# A nanobody against a Piscirickettsiaceae transporter

The starting design is a nanobody that lays its long CDR3 across the strands of a transporter from Piscirickettsiaceae, with CDR1 and CDR2 reaching the neighbouring loops.

Target sequence: MAIQMIQKSLLTMKKFKSALPSALLLIYFHPTLAWTAETEAQILLGGFYASGQSDITASSDSEVIGLPIGLNVQKGRWSGSVLTSYLNAYRKDDTLTNQSVSGIGDTFITLGYDLTQMPWITLSLNHKIPTGSVEKGLSTGEADTGVQLDYFNTLSTSNSVFASVGYKSVGRVSGVAMQDPMNASAGMSHFLTKSVYIGGSIDYNESIYKELKDTTGVSLFSGISLSKRHQLLLTTYYDNTDSYQISANISIALFD

Starting nanobody: QVQLQESGGGLVQAGGSLRLSCAASGTTYRIIVMGWYRQAPGKEREFVATINSNGGTDYADSVKGRFTISRDNAKNTVYLQMNSLKPEDTAVYYCAVHKMQFRAYGLFYLYWGQGTQVTVSS

Here is the predicted structure of the unmutated complex.
């Protein structure tokens, strides 16, 4: 059954663009690798507020409040994550409804592999599952699949640099002008103390919507180790469309 | 989680030498910085030396030229060679590591060892 389904799915992948490719990747990528060595996992919980242009709302002027929840897992060179959010979104440029919408957003899955160590170069596959409500405008209803390449290196015992570049193939919505966006960022971090780091980046993002503007912005962030298991991450962002975001997230390690 | 096991402490006469070791075990992948801190009785914990994953080092001014930090990435072990020891170097020496859990922006976790006593007699 499984072998026959894999062969059949390879022949039909050209015709289907959604969840089937993701399931085949999971099956192909060592579905039987078990808990053999030291596995790490963290839950991420937090909140964000975003104002301005947003791909979430397909709007040049909106407010979005989100409560993200995520799971990160790492074992050796392999990493994976799942992220979703509960959202409240208000389109300021939509005067007819003049009401916000609330609901779960889309779900994002990542599988990463460290190609090198010291410096760290990581290749990741990213997949969006459209779990958000299309009726409320919290999702396109279409899946996206992308790749990301990440670089990380230390310059000194307290200073690090990072860069990232990615590309995403987005599911198309009939009658909407959309594109497959690129993203790129580069930045630095610095440990102020043994428990506190700060940093910033310049971030370039293309919108999935041709009618929205591509963005170049600056992120500033700080990480604070509250305990052996708890880390607080604070982030702010501002860009050329006068859009901004603030967020606060706590990471909780699951294994002793 | 990362466990840190320190060794090599003890009693030594002024002018002598000691070599401290700290081995990391458990979930040691992506340890990016290892280092040593010390705490004398009645004082706050102070920085001694760090080494990053590329072999870059940093030292407190009070130990430059006398202490050497080194790292074996294959064994996830950091060493502190302490030469020309002075009574002022008497302290509990703690191993510490920073680990990167996630990519860009990072989730950096700090782990501490239990400490090893170094006593330098005059």
């Amino acid at each position: 059954m499984a072998i026959q389904m894999i062969q059949k799915s390879l022949l039909t992948m050209k015709k289907f663009k959604s969840a089937l490719p993701s399931a085949l990747l999971l099956i192909y990528f060592h579905p039987t690798l078990a808990w053999t060595a030291e596995t790490e996992a963290q839950i991420l919980l937090g909140g964000f507020y975003a104002s301005g242009q947003s791909d979430i709302t397909a709007s040049s002027d909106s407010e979005v409040i989100g409560l993200p929840i995520g799971l990160n897992v790492q074992k050796g060179r392999w990493s994976g994550s799942v992220l979703t959010s509960y959202l409240n979104a208000y389109r300021k440029d939509d005067t007819l409804t003049n009401q916000s919408v609330s609901g779960i957003g889309d779900t994002f899955i990542t599988l990463g592999y460290d190609l090198t160590q010291m410096p760290w170069i990581t290749l990741s596959l990213n997949h969006k599952i459209p779990t958000g409500s299309v009726e409320k405008g919290l999702s396109t209803g279409e899946a996206d699949t992308g790749v990301q390449l990440d670089y990380f290196n230390t310059l000194s015992t307290s200073n690090s640099v990072f860069a990232s570049v990615g590309y995403k193939s987005v599911g198309r919505v009939s009658g909407v002008a959309m594109q497959d966006p690129m993203n790129a960022s580069a930045g630095m971090s610095h440990f102020l103390t043994k428990s506190v780091y700060i940093g910033g980046s310049i971030d370039y993002n293309e919108s999935i919507y041709k009618e929205l503007k591509d963005t170049t912005g600056v992120s500033l962030f700080s990480g604070i180790s509250l305990s052996k298991r708890h880390q607080l991450l604070l982030t702010t962002y501002y860009d050329n469309t006068d859009s901004y975001q603030i967020s606060a997230n706590i990471s909780i390690a699951l294994f002793d | 989680q990362v466990q840190l096991q320190e060794s090599g402490g003890g009693l030594v006469q002024a002018g002598g030498s000691l070599r401290l070791s700290c081995a990391a075990s458990g979930t040691t992948y992506r340890i990016i910085v290892m280092g040593w801190y010390r705490q004398a009785p009645g004082k706050e914990r102070e920085f001694v030396a760090t080494i990053n994953s590329n072999g870059g080092t940093d030292y407190a001014d009070s130990v430059k030229g006398r202490f050497t930090i080194s790292r074996d990435n294959a064994k996830n072990t950091v060493y502190l060679q302490m030469n020309s020891l002075k009574p002022e170097d008497t302290a509990v020496y703690y191993c510490a590591v920073h680990k990167m859990q996630f990519r860009a922006y990072g989730l950096f976790y700090l782990y501490w060892g239990q400490g090893t006593q170094v006593t330098v007699s005059s």

Residues are numbered sequentially along each chain, not by an antibody scheme. CDR3 covers an aromatic patch on the target that includes Trp120, Phe152, Phe191 and Tyr197, and its base meets the target's Lys194. CDR2 rests against the target's Thr154 to Thr157. The binder's Arg30, Lys99 and Arg103 form salt bridges with the target's Asp114, Glu40 and Asp150, respectively.

Every structure here, and every gain, loss or tie, is computed rather than measured. All mutations are in the binder, and each mutant is compared with the parent sequence, the best design up to that point.

## CDR2 and the base of CDR3

With p.Asn52Gln + p.His98Tyr, affinity for the target is expected to decrease. The longer Gln52 keeps a hydrogen bond to the target's Thr154 but loses contact with Thr157 and the bond to the Ser156 backbone. Tyr98 still touches the target's Phe191 but gives up histidine's bond to the Lys194 backbone. Either change could be responsible.

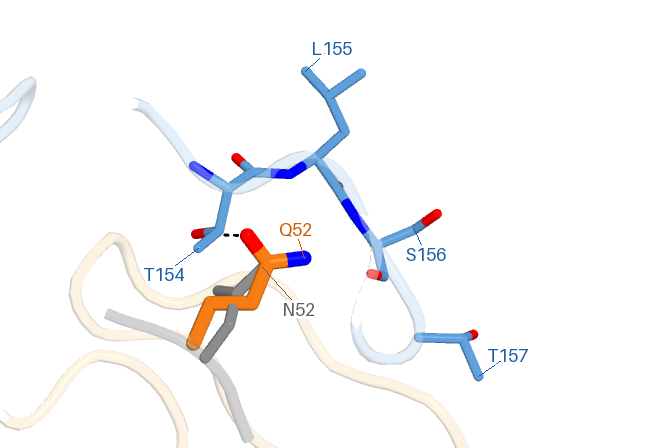
Close-up of p.Asn52Gln beside the target's Thr154 to Thr157, with the old side chain gray, the new one orange and target residues blue. The close-ups each come from a single predicted structure, whose polar contacts are dashed; only those that persist from model to model count as bonds in the text.

Compared with the parent sequence, the p.Leu110His mutant shows a large predicted loss of affinity. Leu110 lies against the target's Lys194, whose long hydrocarbon stem can make a good partner for leucine. A polar ring may suit that spot poorly, but the mutant cannot be placed reliably, so its contacts are unknown.

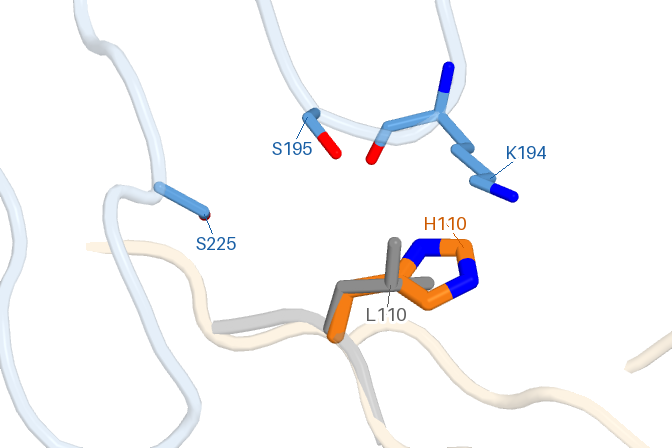
Close-up of p.Leu110His with the target's Lys194, Ser195 and Ser225.

Next door, p.Tyr111Gln leaves the modelled hold on the target much looser. Tyr111 only grazes the target's Glu40, so the lost contact hardly explains the result, and no dependable binding position emerges. The ring may instead support the binder's own CDR3.

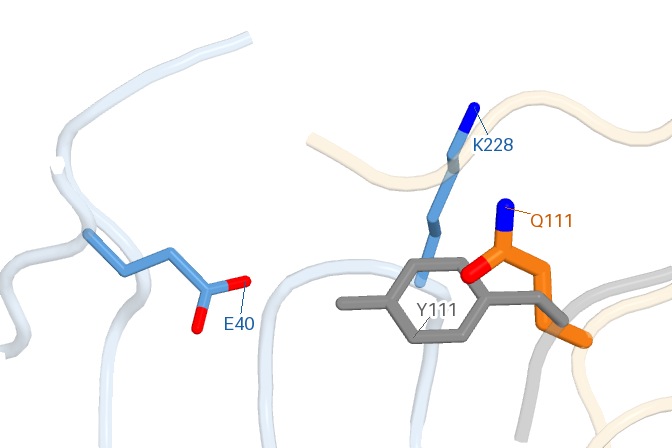
Close-up of p.Tyr111Gln, laid onto the earlier design's pose, with the target's Glu40 and Lys228.

Following p.Leu110Gln + p.Tyr111His, predicted binding is greatly reduced. Gln110 stays against the target's Lys194 and even hydrogen-bonds to its backbone, while His111 makes no lasting contact. The binder shifts, and its Asn52 and Asn73 lose contacts with the target. A new hydrogen bond need not mean a better interface.

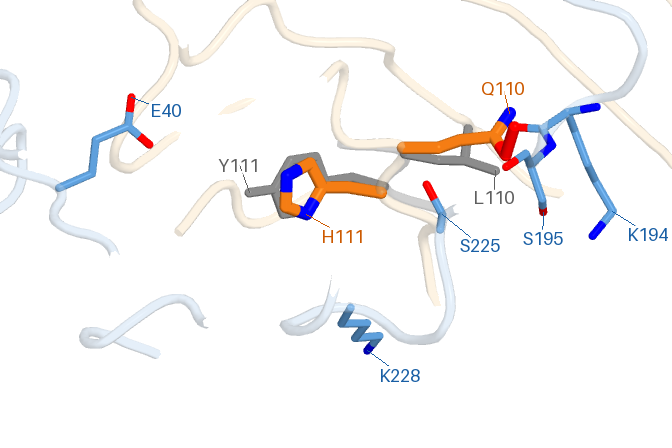
Close-up of p.Leu110Gln + p.Tyr111His with the target's Glu40, Lys194 and Lys228.

The p.Asp58Tyr + p.Leu110Phe mutant is predicted to bind far less avidly than the parent sequence. Bulky rings replace the side chains that touch the target's Thr157 and Lys194, and the binder's position becomes uncertain. Phenylalanine keeps position 110 hydrophobic, so shape may matter there, although Tyr58 could equally be the cause.

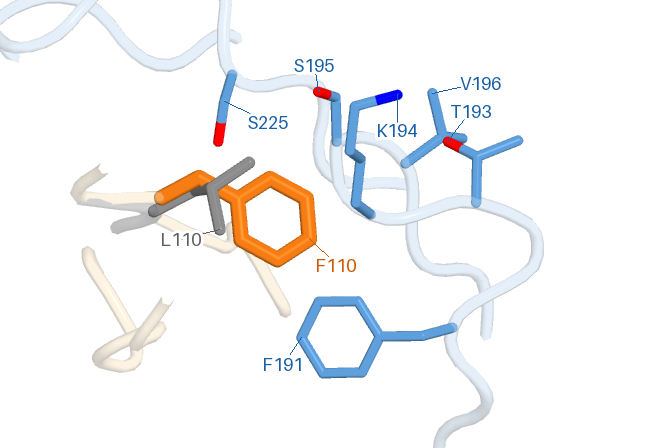
Close-up of p.Leu110Phe, laid onto the earlier design's pose, with the target's Phe191, Lys194 and Ser195.

With p.Ser53Pro, affinity is expected to increase. Ser53 touches the target's Met118, and proline keeps that contact while also reaching Trp120. Its nonpolar ring plausibly suits these greasy neighbours better than a hydroxyl does, and it may also stiffen CDR2. This mutant becomes the parent sequence.

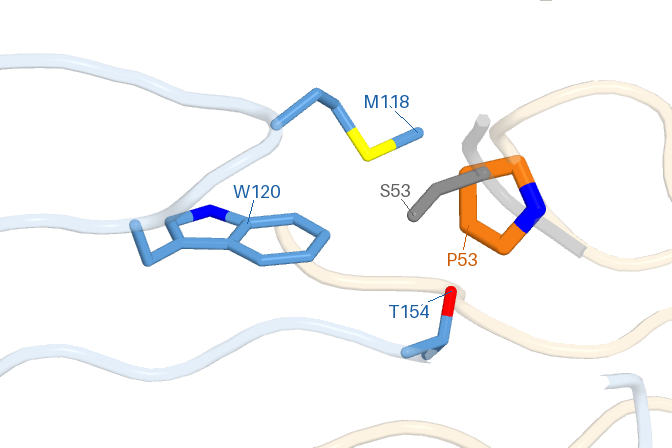
Close-up of p.Ser53Pro with the target's Met118, Trp120 and Thr154.

Against this new parent, p.Leu110Tyr shows a large predicted loss of affinity. Tyrosine still meets the target's Lys194, but the binder shifts: its His98 loses both its contact and its hydrogen bond with that lysine, and its Asn52 leaves the target's Thr157. Taken together, the mutants at 110 suggest a site that needs leucine's particular size and shape.

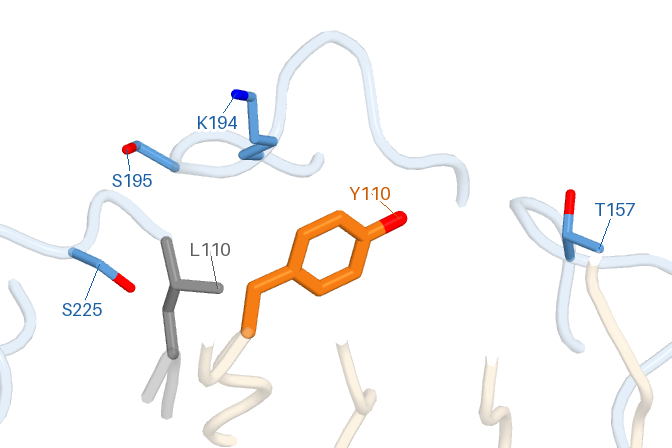
Close-up of p.Leu110Tyr with the target's Thr157, Lys194 and Ser195.

## CDR3 across the strands, and the edge of CDR1

The pair p.Gln101Leu + p.Tyr109Leu leaves the modelled hold about as it was. Leu101 still touches the target's Gln42, losing the hydrogen bond to it but gaining one from its own backbone to Gln74. Leu109 keeps the target's Gln231 but drops Lys228, Arg229 and the bond to Ser251. The lost contacts may be dispensable, or gains may offset them. The parent sequence stays.

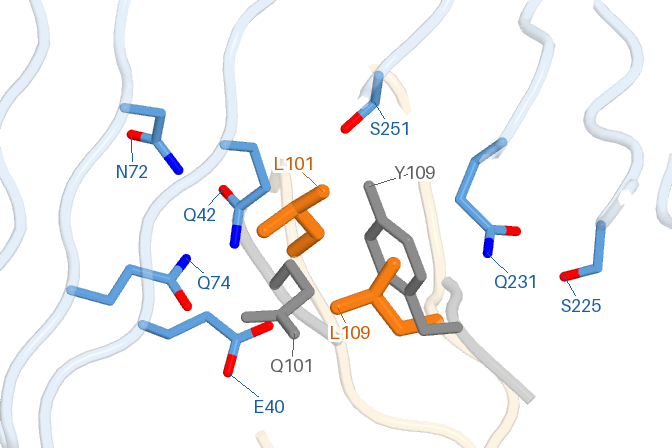
Close-up of p.Gln101Leu + p.Tyr109Leu with the target's Gln42, Gln74, Gln231 and Ser251.

Following p.Thr27Val + p.Tyr105Phe, predicted binding is reduced. Each mutation removes a hydroxyl. Val27 remains against the target's Glu38 and Glu40 but cannot hydrogen-bond to Glu40 as threonine does. Phe105 keeps the target's Phe162 and Phe221 and adds a backbone bond to Tyr197. The lost bond at 27 is the likelier cause, though neither mutation is tested alone.

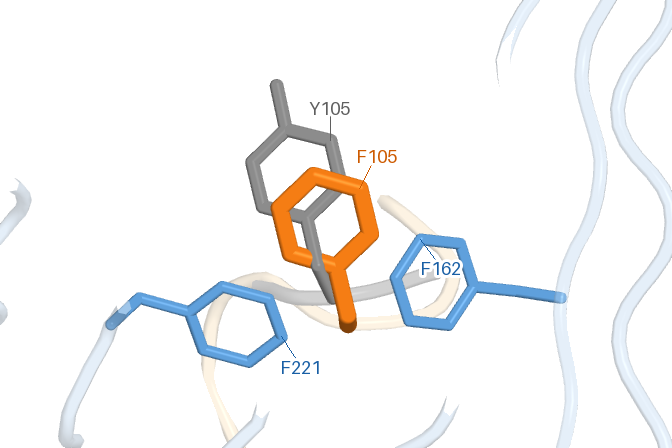
Close-up of p.Tyr105Phe with the target's Phe162 and Phe221.

The p.His98Val mutant is predicted to bind less avidly than the parent sequence. Valine retains contact with the target's Phe191 but neither touches Lys194 nor bonds to its backbone. Tyrosine at 98 shows the same pattern, which suggests that histidine is valuable because it engages both the aromatic ring and the loop.

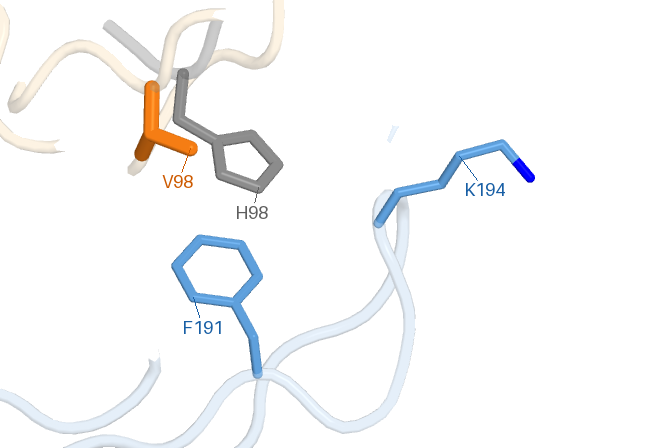
Close-up of p.His98Val with the target's Phe191 and Lys194.

With p.Leu107Gln + p.Phe108Leu, affinity is expected to decrease. Gln107 trades contact with the target's Gln231 for Leu233 and hydrogen-bonds to Gln42 and Ser251. Leu108 stays on the target's Phe152, Phe191 and Tyr197 and adds backbone bonds. However, the binder shifts, and its Thr27 and Thr50 lose their bonds to the target's Glu40 and Thr157. The local gains seem to be paid for elsewhere.

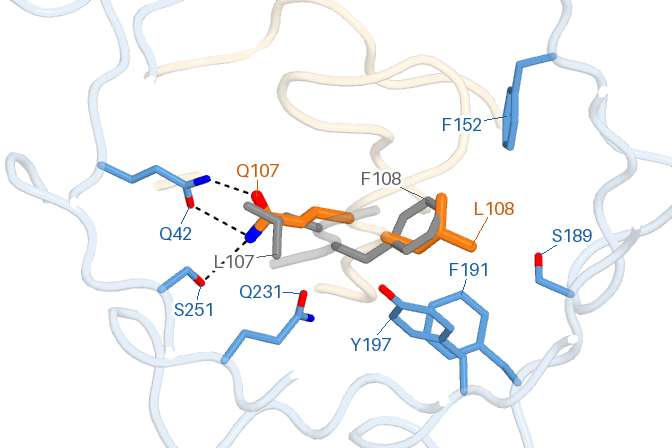
Close-up of p.Leu107Gln + p.Phe108Leu with the target's Gln42, Phe152, Phe191, Tyr197 and Ser251.

Compared with the parent sequence, p.Arg103Ser shows essentially no change in predicted affinity. The salt bridge to the target's Asp150 disappears, and serine finds no stable partner. The bridge apparently adds little, perhaps because shedding water and immobilizing a flexible arginine cost about as much as the charge pair returns. The parent keeps Arg103.

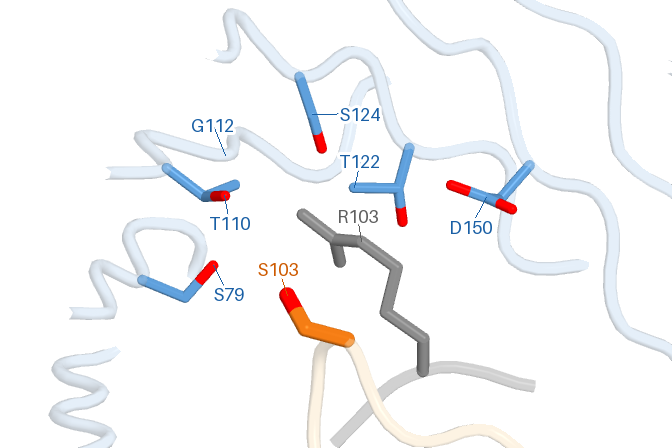
Close-up of p.Arg103Ser with the target's Thr122, Ser124 and Asp150.

## The loops around the target's Trp120 and Thr154

In CDR1, p.Ile32Met leaves the modelled hold looser. Methionine touches the same target residues as isoleucine, Trp120 and Phe152, while the binder's Tyr29 gains a contact and its Arg103 loses one. These contacts do not explain the drop. A rigid, branched side chain may simply sit better here than a flexible one.

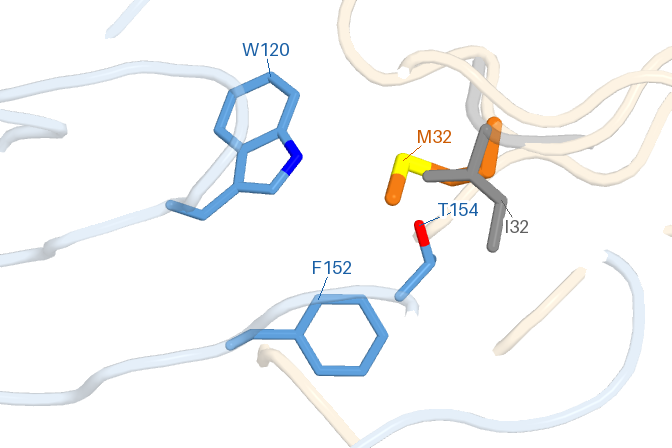
Close-up of p.Ile32Met with the target's Trp120, Phe152 and Thr154.

Following p.Asn52Asp, predicted binding is enhanced. In the current parent, Asn52 touches the target's Ser156 and Thr157, and aspartate reaches Thr154 as well. It has nearly the same shape as asparagine, and its carboxylate may better suit this loop's hydroxyls and backbone NH groups. Asp52 joins Pro53 in the parent sequence.

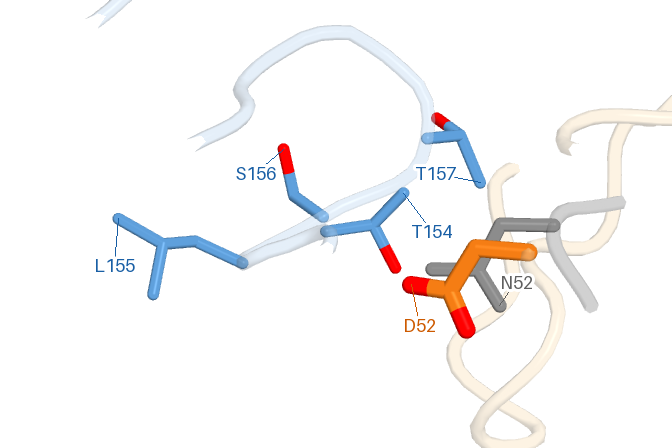
Close-up of p.Asn52Asp with the target's Thr154, Ser156 and Thr157.

The p.Asp52Thr + p.Arg103Ser mutant is predicted to bind far less avidly than this parent. Thr52 loses the target's Thr154, and the binder's nearby Asn54 loses its hydrogen bonds to the target's Asn153 and Thr154. Ser103 again gives up the salt bridge. Because p.Arg103Ser alone is neutral in the previous parent, suspicion falls on threonine, whose branch may unsettle the CDR2 turn.

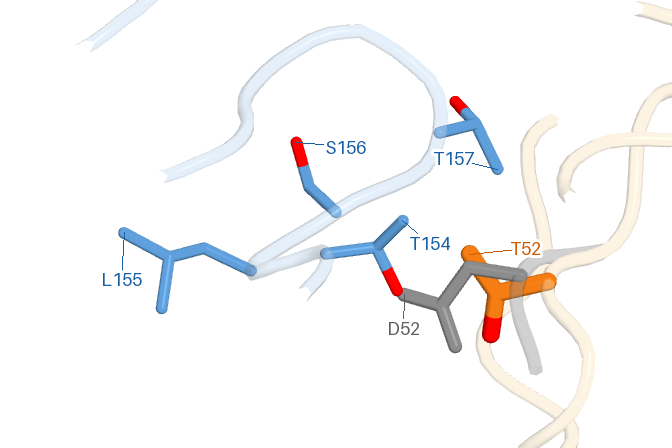
Close-up of p.Asp52Thr with the target's Thr154, Ser156 and Thr157.

With p.Ala104Ser, affinity is expected to stay put. Neither side chain holds a steady contact with the target, so the added hydroxyl seems to have little to act on. Nearby, the binder's Leu107 gains the target's Gln231 and its Phe102 loses the target's Ser81. The mutation is not kept.

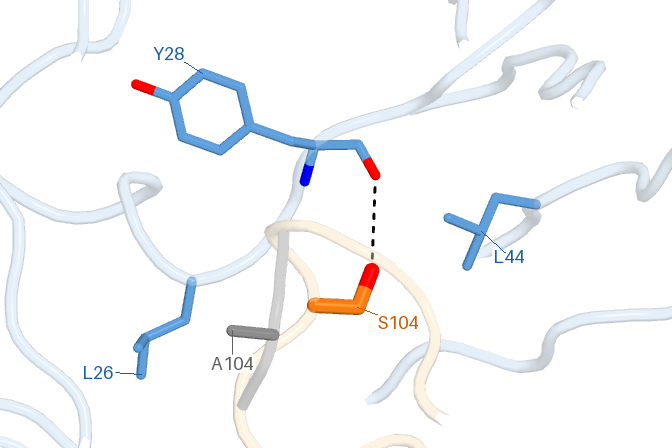
Close-up of p.Ala104Ser, with the old binder laid onto the new pose, showing the target's Leu26, Tyr28 and Leu44.

Compared with the parent sequence, p.Tyr29Arg + p.Arg103Pro shows a predicted gain in affinity. Arg29 keeps the target's Gly76 and Arg77 but loses Gln117 and the backbone bonds made by Tyr29, and its charge sits close to Arg77, which would normally be unfavourable. Pro103 exchanges the salt bridge for close contact with the target's Trp120 and Asp150.

The binder also shifts: its Arg30, Ile32 and Met100 gain the target's Trp120, Phe191 and Tyr197, respectively, while Ile32 and Pro53 leave Trp120. A better fit over the aromatic patch may explain the gain, but neither mutation can be credited separately. Both are kept.

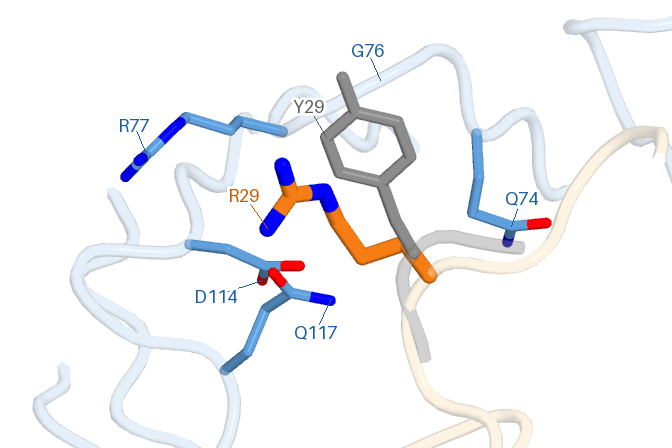
Close-up of p.Tyr29Arg with the target's Gly76, Arg77, Asp114 and Gln117.

## The whole interface

The best design overall carries p.Tyr29Arg + p.Asn52Asp + p.Ser53Pro + p.Arg103Pro. It is predicted to bind far better than the starting design, and its interface is modelled with confidence.

Final nanobody: QVQLQESGGGLVQAGGSLRLSCAASGTTRRIIVMGWYRQAPGKEREFVATIDPNGGTDYADSVKGRFTISRDNAKNTVYLQMNSLKPEDTAVYYCAVHKMQFPAYGLFYLYWGQGTQVTVSS

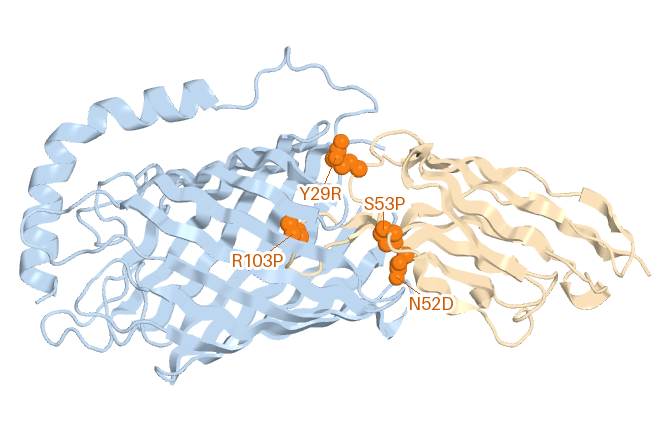
The whole final complex, with the target pale blue, the binder pale orange and the side chains that differ from the start as orange spheres.

The predictions favor a binder that covers the target's aromatic patch with nonpolar side chains, here Ile32, Met100, Pro103 and Phe108, while gripping the loops beside it. At the target's Lys194, they favor His98 for its backbone hydrogen bond and Leu110 for its fit, with Tyr111 retained despite its minimal contact. In CDR2, they favor a short, unbranched aspartate at 52, a proline at 53 against the target's Met118, and intact hydrogen bonds from the binder's Asn54. The binder's Thr27 probably needs its hydroxyl for the target's Glu40. The salt bridges from Arg30 and Lys99 persist but are untested, and Arg29 is supported only together with Pro103.

The predictions tolerate losing the salt bridge to the target's Asp150, serine at the binder's position 104, and paired leucines at 101 and 109. They argue against rings at 110, replacing His98 or Tyr111, methionine at 32, and new hydrogen bonds that come at the cost of the binder's grip on the surrounding loops.